Redesigning an antibody Fv against the toxin RelE

The starting design was an antibody Fv lying across a helical face of the addiction module toxin RelE, from the Parcubacteria group.

Target: MLCAIKTKTFEKSLKKLKSSGQLKEAIKLDIERIINLLENEEKLPIEYRDHALTGDYIGQMECHIRGDLLLIYKIQKDQLVLVLVDIGTHSYLFG

Starting design: VH: QVQLVQSGAEVKKPGSSVKVSCKASGYTIRLYPIHWVRQAPGQGLEWIGYIYPGRGRIEYNQKFKDKATITADESTNTAYMELSSLRSEDTAVYYCARGEDGQDYWGQGTLVTVSS VL: DIQMTQSPSTLSASVGDRVTITCSASSSVDFLHWYQQKPGKAPKLLIYTVDNLNSGVPARFSGSGSGTEFTLTISSLQPDDFATYYCHQSDDLPFTFGQGTKVEVK

A model of the two together, with the target as the first chain:
Amino acid sequence: MLCAIKTKTFEKSLKKLKSSGQLKEAIKLDIERIINLLENEEKLPIEYRDHALTGDYIGQMECHIRGDLLLIYKIQKDQLVLVLVDIGTHSYLFG
Amino acid sequence: QVQLVQSGAEVKKPGSSVKVSCKASGYTIRLYPIHWVRQAPGQGLEWIGYIYPGRGRIEYNQKFKDKATITADESTNTAYMELSSLRSEDTAVYYCARGEDGQDYWGQGTLVTVSS
Amino acid sequence: DIQMTQSPSTLSASVGDRVTITCSASSSVDFLHWYQQKPGKAPKLLIYTVDNLNSGVPARFSGSGSGTEFTLTISSLQPDDFATYYCHQSDDLPFTFGQGTKVEVK
Repeated sequence: MLCAIKTKTFEKSLKKLKSSGQLKEAIKLDIERIINLLENEEKLPIEYRDHALTGDYIGQMECHIRGDLLLIYKIQKDQLVLVLVDIGTHSYLFG
Repeated sequence: QVQLVQSGAEVKKPGSSVKVSCKASGYTIRLYPIHWVRQAPGQGLEWIGYIYPGRGRIEYNQKFKDKATITADESTNTAYMELSSLRSEDTAVYYCARGEDGQDYWGQGTLVTVSS
Repeated sequence: DIQMTQSPSTLSASVGDRVTITCSASSSVDFLHWYQQKPGKAPKLLIYTVDNLNSGVPARFSGSGSGTEFTLTISSLQPDDFATYYCHQSDDLPFTFGQGTKVEVK
């Protein structure tokens, strides 16, 4: 079982989603579901389309929360840590 | 295959309480939220609340905050809803359901009848 | 609370008819779902998030809309489709359902 750690970047981005009204309850539940599954080392349901990132982001994973909203994370298995790196739309994260 | 099986029908007197169970199989309840929904006879659907055991989250419709208590037991893979201080208007079918965005798995429902 | 209002409350139709049910929200909703319910049975999810057909649901069902106005359409009503239909929002707590639309034999 992994322990989730939130980066300062992730917290700032999440606060921005909340203040803009984009953090709907359905979205909160999806985020919590994804974190819970990852902490328990379960496979994400296919609809979350998780995959490894490349290039400057090698070692990080992305999954699709809903629509264009993405969660960026990485797993440090030797330390049993799930790092929540960032969250946002594709244009916000990579734009 | 995911399945939610609820406890049987209950007939209760006003002022008493009832605890409805919802046993999950095919997955671990720690991983997904479980919702409770009621339907009074001849009426529509009304959301009561959810519990998300793995995240330690419980949310209630304010209407039911003093009526319903939602709990879960991960060791038996079972969610519970207790209704207190029962009145005749609490007569309804109570459903448990899995999912946060469109519930695609539902229990069979538990009829709770409160008769004076 | 986001109030969900369905129209009509009751609809009489014949097999083969095109059936349209509307759902109006008191404020803008992104996460709207449709359920079918038959007497004595649990609701069955038909459409999730406005227009996504749930697994195992016949292609004659479709959803559309945005903002505060949403529609469930049955392109050619079948005998199995006589039931009550509910819309449901999961944008904000408390989650709320429409009052239901009963589709019955004409």

Binder residues carry VH or VL and are numbered sequentially along each chain; unlabelled residues are the target's. VH covered the stretch from Leu29 to Glu42, mainly through CDR-H1 and CDR-H2, while VL held Lys24 to Ile27. Both chains reached Arg66. All structures were predicted, and every effect on binding described here reflects a computed interface score rather than an experiment.

Step 1. VH G54N/R55N replaced a glycine that grazed Asn36 and an arginine salt-bridged to Glu39. The variant was far inferior by the score and had no reliable pose. Added bulk beside Asn36 may have contributed.

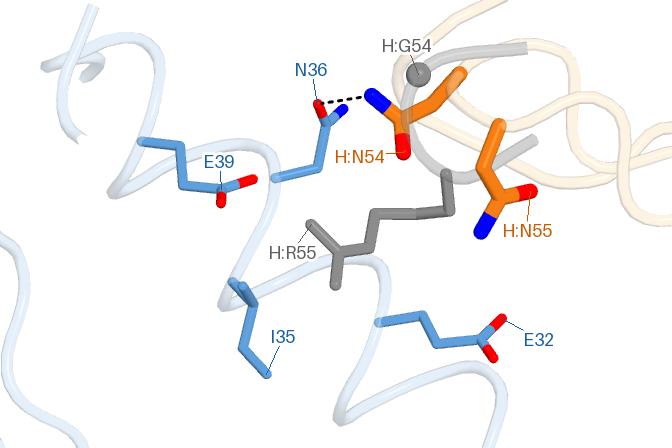
VH G54N/R55N, with old side chains gray, new ones orange, and target Glu32, Asn36 and Glu39 blue. Throughout, dashed lines are the polar contacts of just the one model drawn; the text goes by what most predictions agree on, which may be fewer bonds.

Step 2. VH Y50D/D101Q changed a tyrosine that hydrogen-bonded to Glu25 and lay against Leu29, and an aspartate paired with Arg66. By the score this was far inferior, and its placement was uncertain. A carboxylate would plausibly suit neither acidic Glu25 nor nonpolar Leu29.

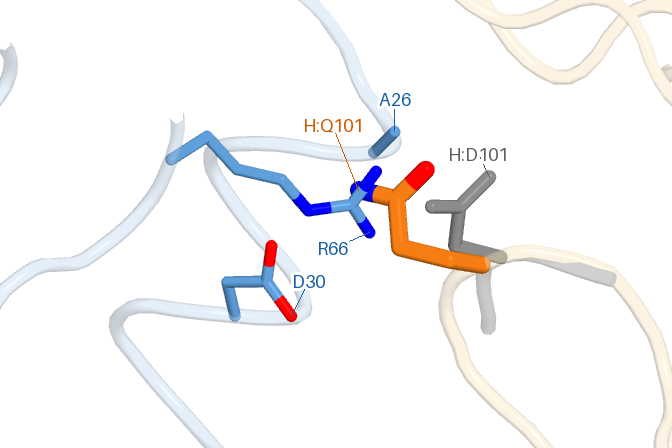
VH D101Q near Asp30 and Arg66, with the variant laid onto the earlier pose.

Step 3. VH L31Y/G54L/E100M/D101L altered the leucine against Leu37, Asn40 and Glu42, the glycine by Asn36, and the acids facing Asp30 and Arg66. It proved far inferior by the score. No dependable pose emerged to show which substitution hurt.

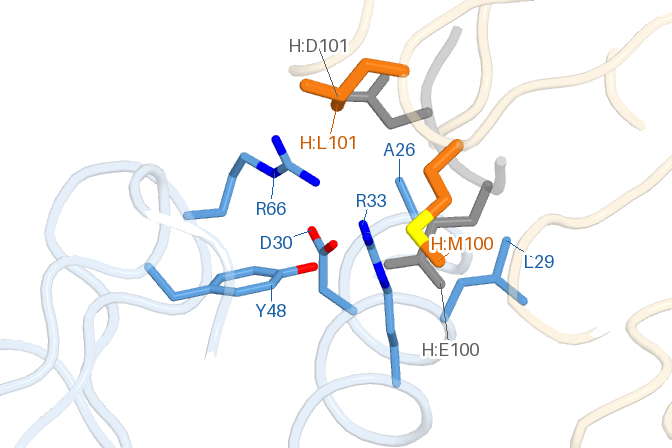
VH E100M/D101L near Leu29, Asp30, Arg33 and Arg66.

Step 4. VH Y50F with VL D91E removed the hydroxyl bonded to Glu25 and lengthened the acid paired with Lys24. The pair was inferior by the score and could not be placed reliably. Both substitutions were conservative, so precise geometry may matter here.

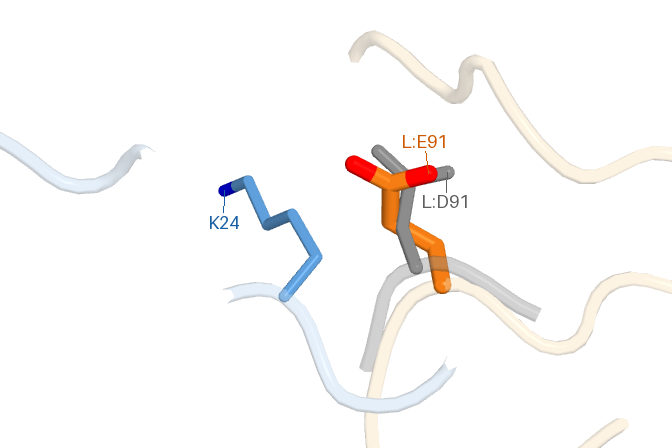
VL D91E beside Lys24.

Step 5. VH Y32F/Y52Q with VL T49W/L93V changed two tyrosines on Arg33, a threonine skimming Arg66 and a leucine on Glu25. The result was far inferior by the score. Its binding mode was unresolved, leaving the cause open.

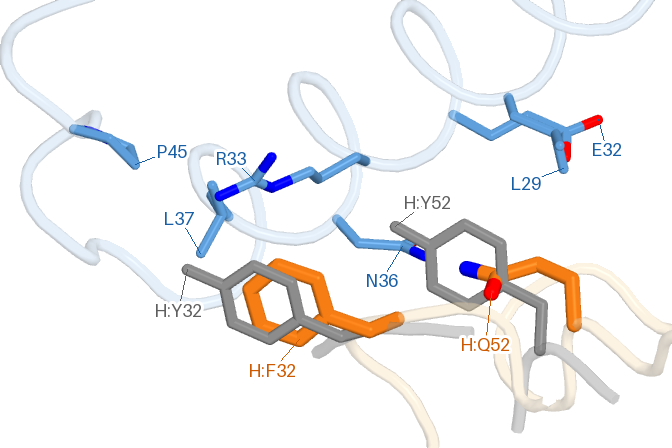
VH Y32F/Y52Q near Glu32, Arg33 and Asn36.

Step 6. VH R55L/D101E with VL D30I/F31H altered the partners of Glu39 and Arg66, an aspartate near Lys24, and the ring covering Lys24, Ala26, Ile27 and Arg66. It was far inferior by the score, with no settled pose. Histidine may have been too polar for Ala26 and Ile27.

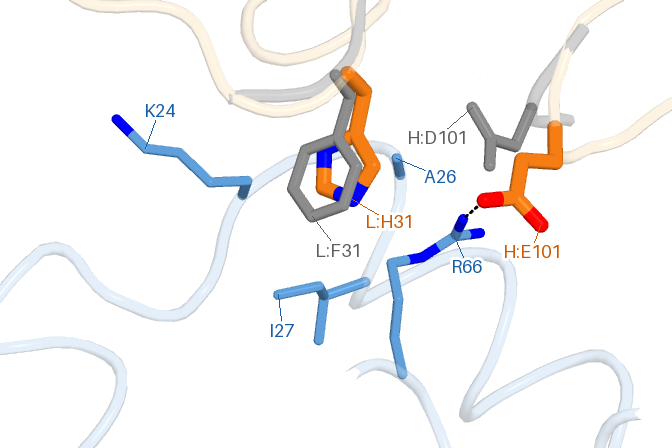
VL F31H and VH D101E near Lys24, Ala26, Ile27 and Arg66.

Step 7. VH Y52L/G99Y/E100S came with VL V29L. VH Tyr52 had rested on Glu32, Arg33 and Asn36, and VH Glu100 on Leu29, Asp30 and Arg33; the other two lacked lasting contacts. Far superior by the score, this became the working design. VH Leu52 kept only Glu32, VH Ser100 brushed Arg33 and Arg66, and VH Tyr99 and VL Leu29 made no persistent contact. Elsewhere VH Pro33 gained Leu29 and VH Gln103 bonded to Glu47, while VH Tyr50 lost its bond to Glu25. Relief of repulsion from Asp30 may have helped, although removing that acid had not rescued step 3.

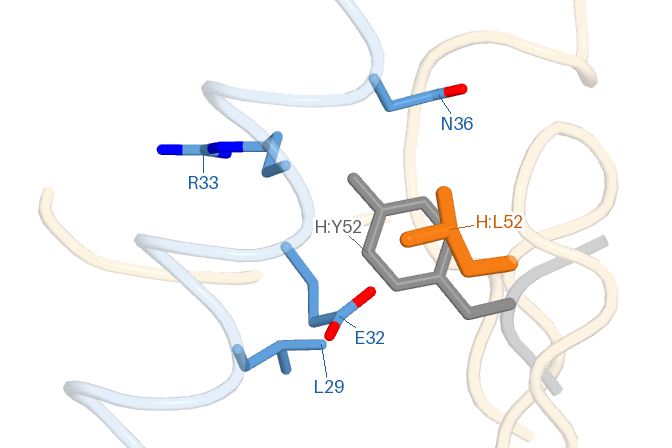
VH Y52L near Glu32, Arg33 and Asn36.

Step 8. VH D101G with VL F31Y/D91S/D92E changed the acid paired with Arg66, the ring over Ala26 and Ile27, the acid paired with Lys24, and another grazing Glu25. This was inferior by the score. VL Glu92 took over the Lys24 salt bridge, VL Ser91 made a backbone hydrogen bond with Arg66, and VL Tyr31 bonded to the Gly67 backbone. VL Ser90 lost its backbone bond to Ala26, suggesting that VL had slipped from its seat.

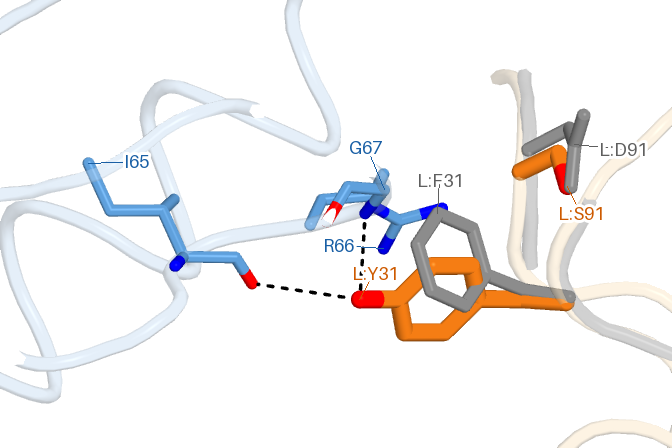
VL F31Y/D91S near Ile65, Arg66 and Gly67, with the old binder laid onto the new pose.

Step 9. VH R30N/Y32D/L52H/R55Q replaced, in order, residues bonded to Asn36 and Asn40, lying on Arg33 and Leu37, touching Glu32, and salt-bridged to Glu32 and Glu39. By the score the variant was inferior. VH Asp32 gained a salt bridge to Arg33 and VH Gln55 bonded to Asn36. These gains may have been outweighed by the lost salt bridges and the withdrawal of VH Leu31 from Asn40 and Glu42.

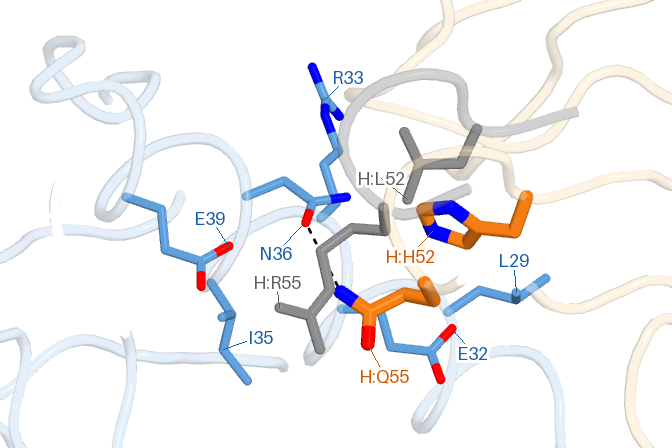
VH L52H/R55Q near Glu32, Asn36 and Glu39.

Step 10. VH L31Q/R55Q/S100K/D101W changed the leucine on Leu37, the arginine bridging Glu32 and Glu39, and two residues by Arg66. It came out far inferior by the score, without a trustworthy pose. Glutamine may have been a poor partner for Leu37.

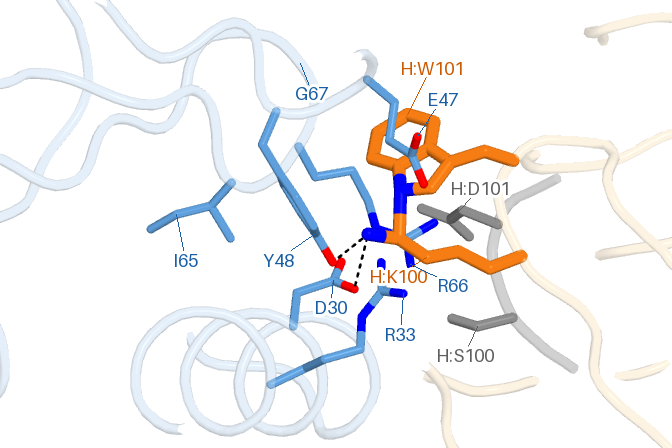
VH S100K/D101W near Asp30, Arg33, Glu47 and Arg66.

Step 11. VH L31P/Y32W with VL D30R/L93A altered both CDR-H1 residues on Leu37, the aspartate near Lys24 and the leucine on Glu25. The combination was far inferior by the score, and its orientation was uncertain. Proline could have distorted CDR-H1, and arginine could have repelled Lys24.

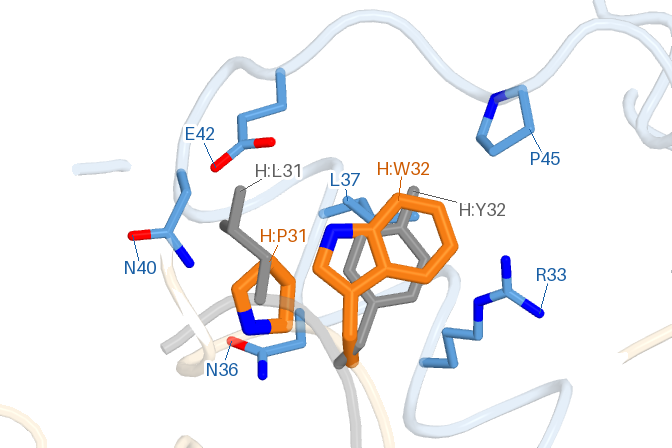
VH L31P/Y32W near Arg33, Asn36 and Leu37.

Step 12. VH R30F/L31Q/G54L with VL F31Q changed three residues around Asn36 and the ring over Ala26 and Ile27. By the score it was far inferior. No credible pose resulted, perhaps because glutamine replaced nonpolar packing at both ends of the site.

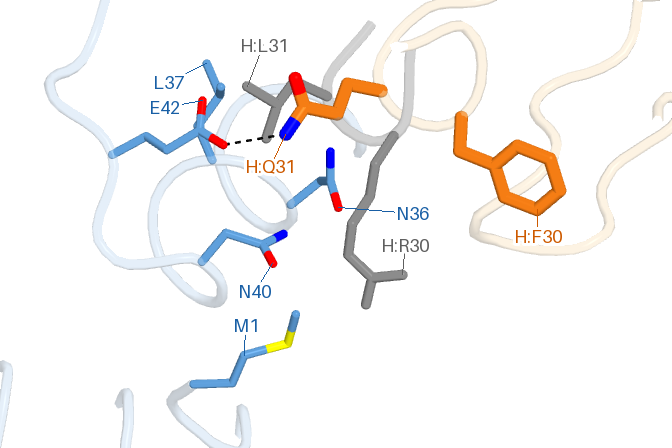
VH R30F/L31Q near Asn36, Leu37, Asn40 and Glu42.

Step 13. VH L31F/R55S/D101R/Q103F replaced the leucine on Leu37, the arginine bridging Glu32 and Glu39, the aspartate paired with Arg66 and the glutamine bonded to Glu47. It was superior by the score and became the working design. VH Phe31 lay against Asn36, Leu37, Asn40 and Glu42, with a backbone hydrogen bond to Arg33. VH Arg101 touched Glu47 and the like-charged Arg66, while VH Ser55 and VH Phe103 made little or no contact. VH Tyr99 now reached Leu29 and Arg33, and VH Tyr50 regained Glu25. A better fit along the helix may have compensated for the lost salt bridges.

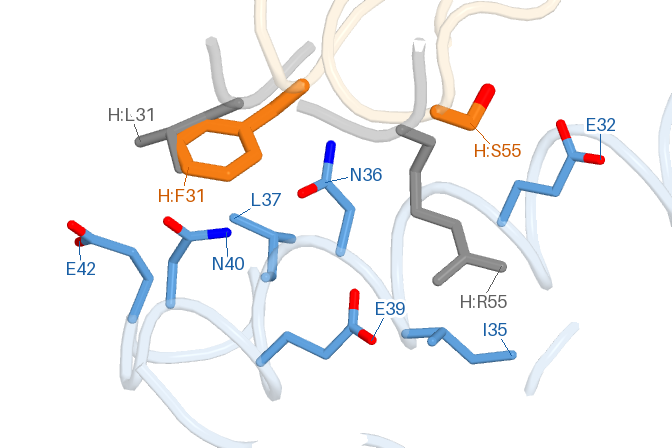
VH L31F/R55S near Glu32, Asn36, Leu37 and Asn40.

Step 14. VH L52I/G54S/R101S with VL F31Y altered the leucine on Glu32, the glycine by Asn36, the arginine against Glu47 and Arg66, and the ring over Ala26 and Ile27. The variant was about equal by the score and was not kept. VH Ile52 and VL Tyr31 preserved the old packing, and the tyrosine added Arg66. VH Ser54 bonded to Asn36, possibly offsetting the contacts that VH Ser101 gave up.

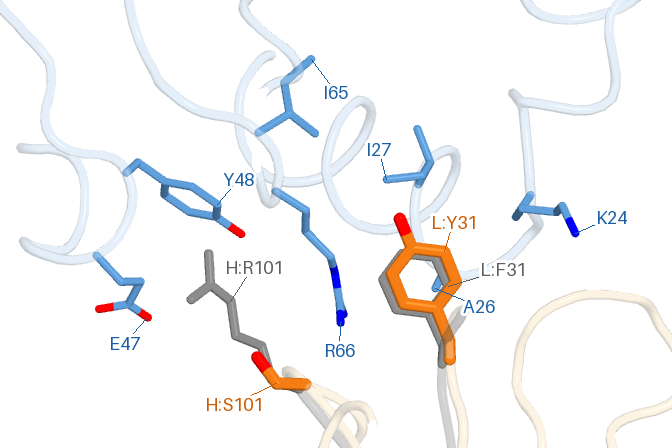
VL F31Y and VH R101S near Ala26, Ile27, Glu47 and Arg66.

Step 15. VH Y32P/L52I/Y99W with VL L93F changed residues resting on Arg33, Glu32, Leu29 and Glu25, respectively. This was far inferior by the score and had no clear pose. Since the isoleucine had been tolerated in step 14, the proline or the larger rings were likelier causes.

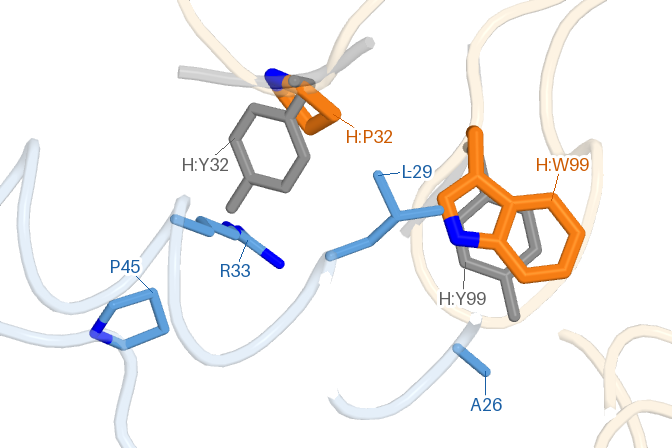
VH Y32P/Y99W near Leu29 and Arg33.

Step 16. VH P33A/P53L replaced one proline that skimmed Leu29 and Arg33 and another with no lasting contact. Superior by the score, the pair was carried into the working design. VH Ala33 only brushed Leu29, VH Leu53 gained no steady partner, and VH Arg30 lost its backbone bond to Asn36. These contacts did not explain the gain; the loops may have relaxed.

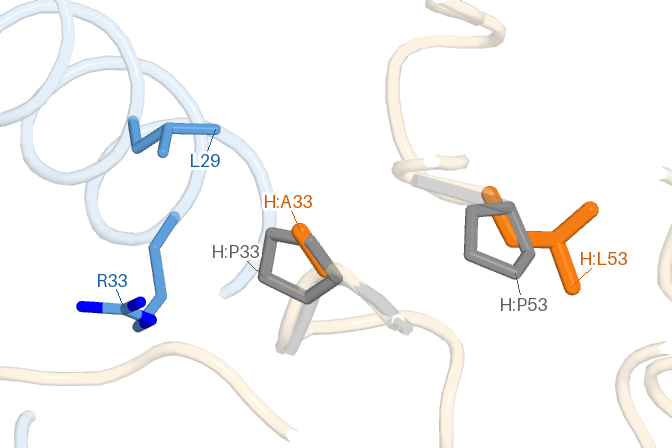
VH P33A/P53L with Leu29 and Arg33.

Step 17. VH G54I/S100A/R101E with VL D30W changed the glycine by Asn36, the serine whose backbone bonded to Arg66, the arginine against Glu47 and Arg66, and the aspartate near Lys24. By the score the result was far inferior. VH Ile54 met Asn36, VH Ala100 kept the backbone bond, and VL Trp30 covered Gln22 and Lys24. VH Glu101 sat close to Glu47, so repulsion was one possible cause, although the shorter aspartate had served there in earlier designs.

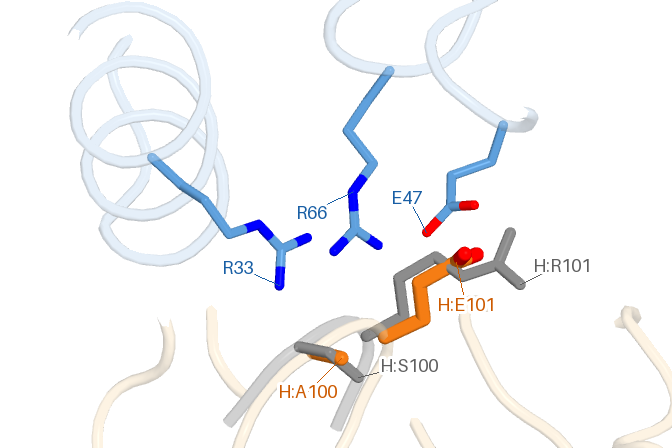
VH S100A/R101E near Arg33, Glu47 and Arg66.

Step 18. VH F31K/S55G with VL D91Y/F95L replaced the ring on Leu37, a serine now bonded to Glu32, the acid paired with Lys24 and a ring on Glu25. It was far inferior by the score, with no reliable placement. Both ends of the interface were probably weakened together.

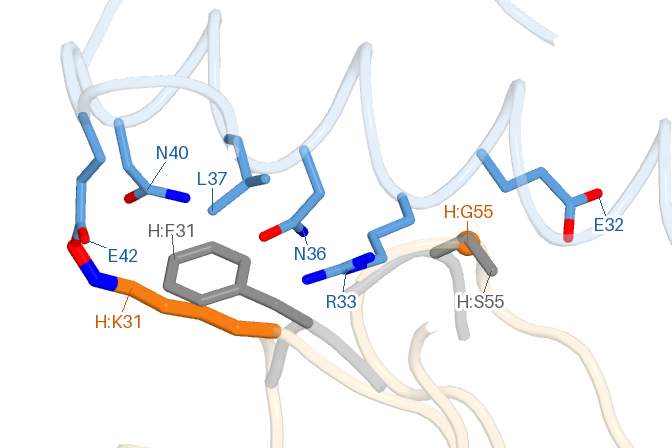
VH F31K/S55G near Glu32, Asn36, Leu37 and Glu42.

The best design came from step 16 and was far superior to the start by the score, with a confidently predicted interface. It carried VH L31F/P33A/Y52L/P53L/R55S/G99Y/E100S/D101R/Q103F and VL V29L.

Final design: VH: QVQLVQSGAEVKKPGSSVKVSCKASGYTIRFYAIHWVRQAPGQGLEWIGYILLGSGRIEYNQKFKDKATITADESTNTAYMELSSLRSEDTAVYYCARYSRGFDYWGQGTLVTVSS VL: DIQMTQSPSTLSASVGDRVTITCSASSSLDFLHWYQQKPGKAPKLLIYTVDNLNSGVPARFSGSGSGTEFTLTISSLQPDDFATYYCHQSDDLPFTFGQGTKVEVK

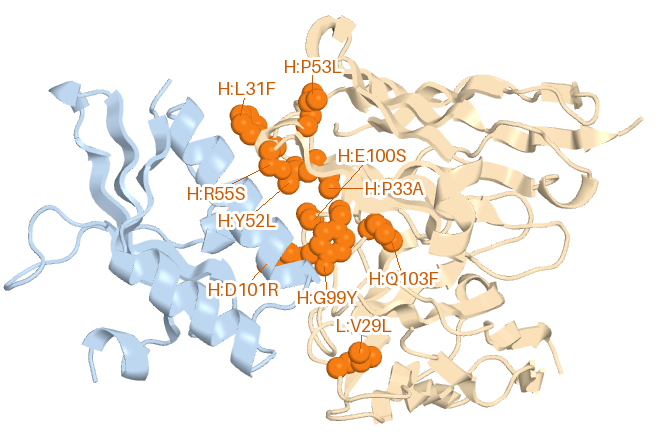
The final complex, with the target pale blue, the binder pale orange and side chains that differ from the start as orange spheres.

The predictions favored a binder anchored at both ends of the helical face. At one end they preferred leucine or phenylalanine at VH position 31, against Leu37, Asn40 and Glu42. At the other they favored VL Phe31 over Ala26 and Ile27 (tyrosine was tolerated in one setting), VL Asp91 paired with Lys24, backbone bonds from VL Ser90 and VL Asp91, and VL Leu93 and VL Phe95 on Glu25. Between these anchors, tyrosines at VH positions 32, 50 and 99 covered Arg33 and Leu29, while VH Leu52, VH Ser55 and VH Arg57 met Glu32, the arginine also pairing with Glu25. Small, neutral VH Ser100 and long VH Arg101 faced Arg66.

The predictions disfavored sets that put polar residues at VH position 31, proline at VH 31 or 32, or anything larger than serine at VH 54, and sets that replaced VH Tyr50 or VL Asp91. Glutamate near Asp30 or Glu47 also looked unfavorable, and a new salt bridge did not guarantee a gain. Because every step combined substitutions, these preferences for single positions remain inferences.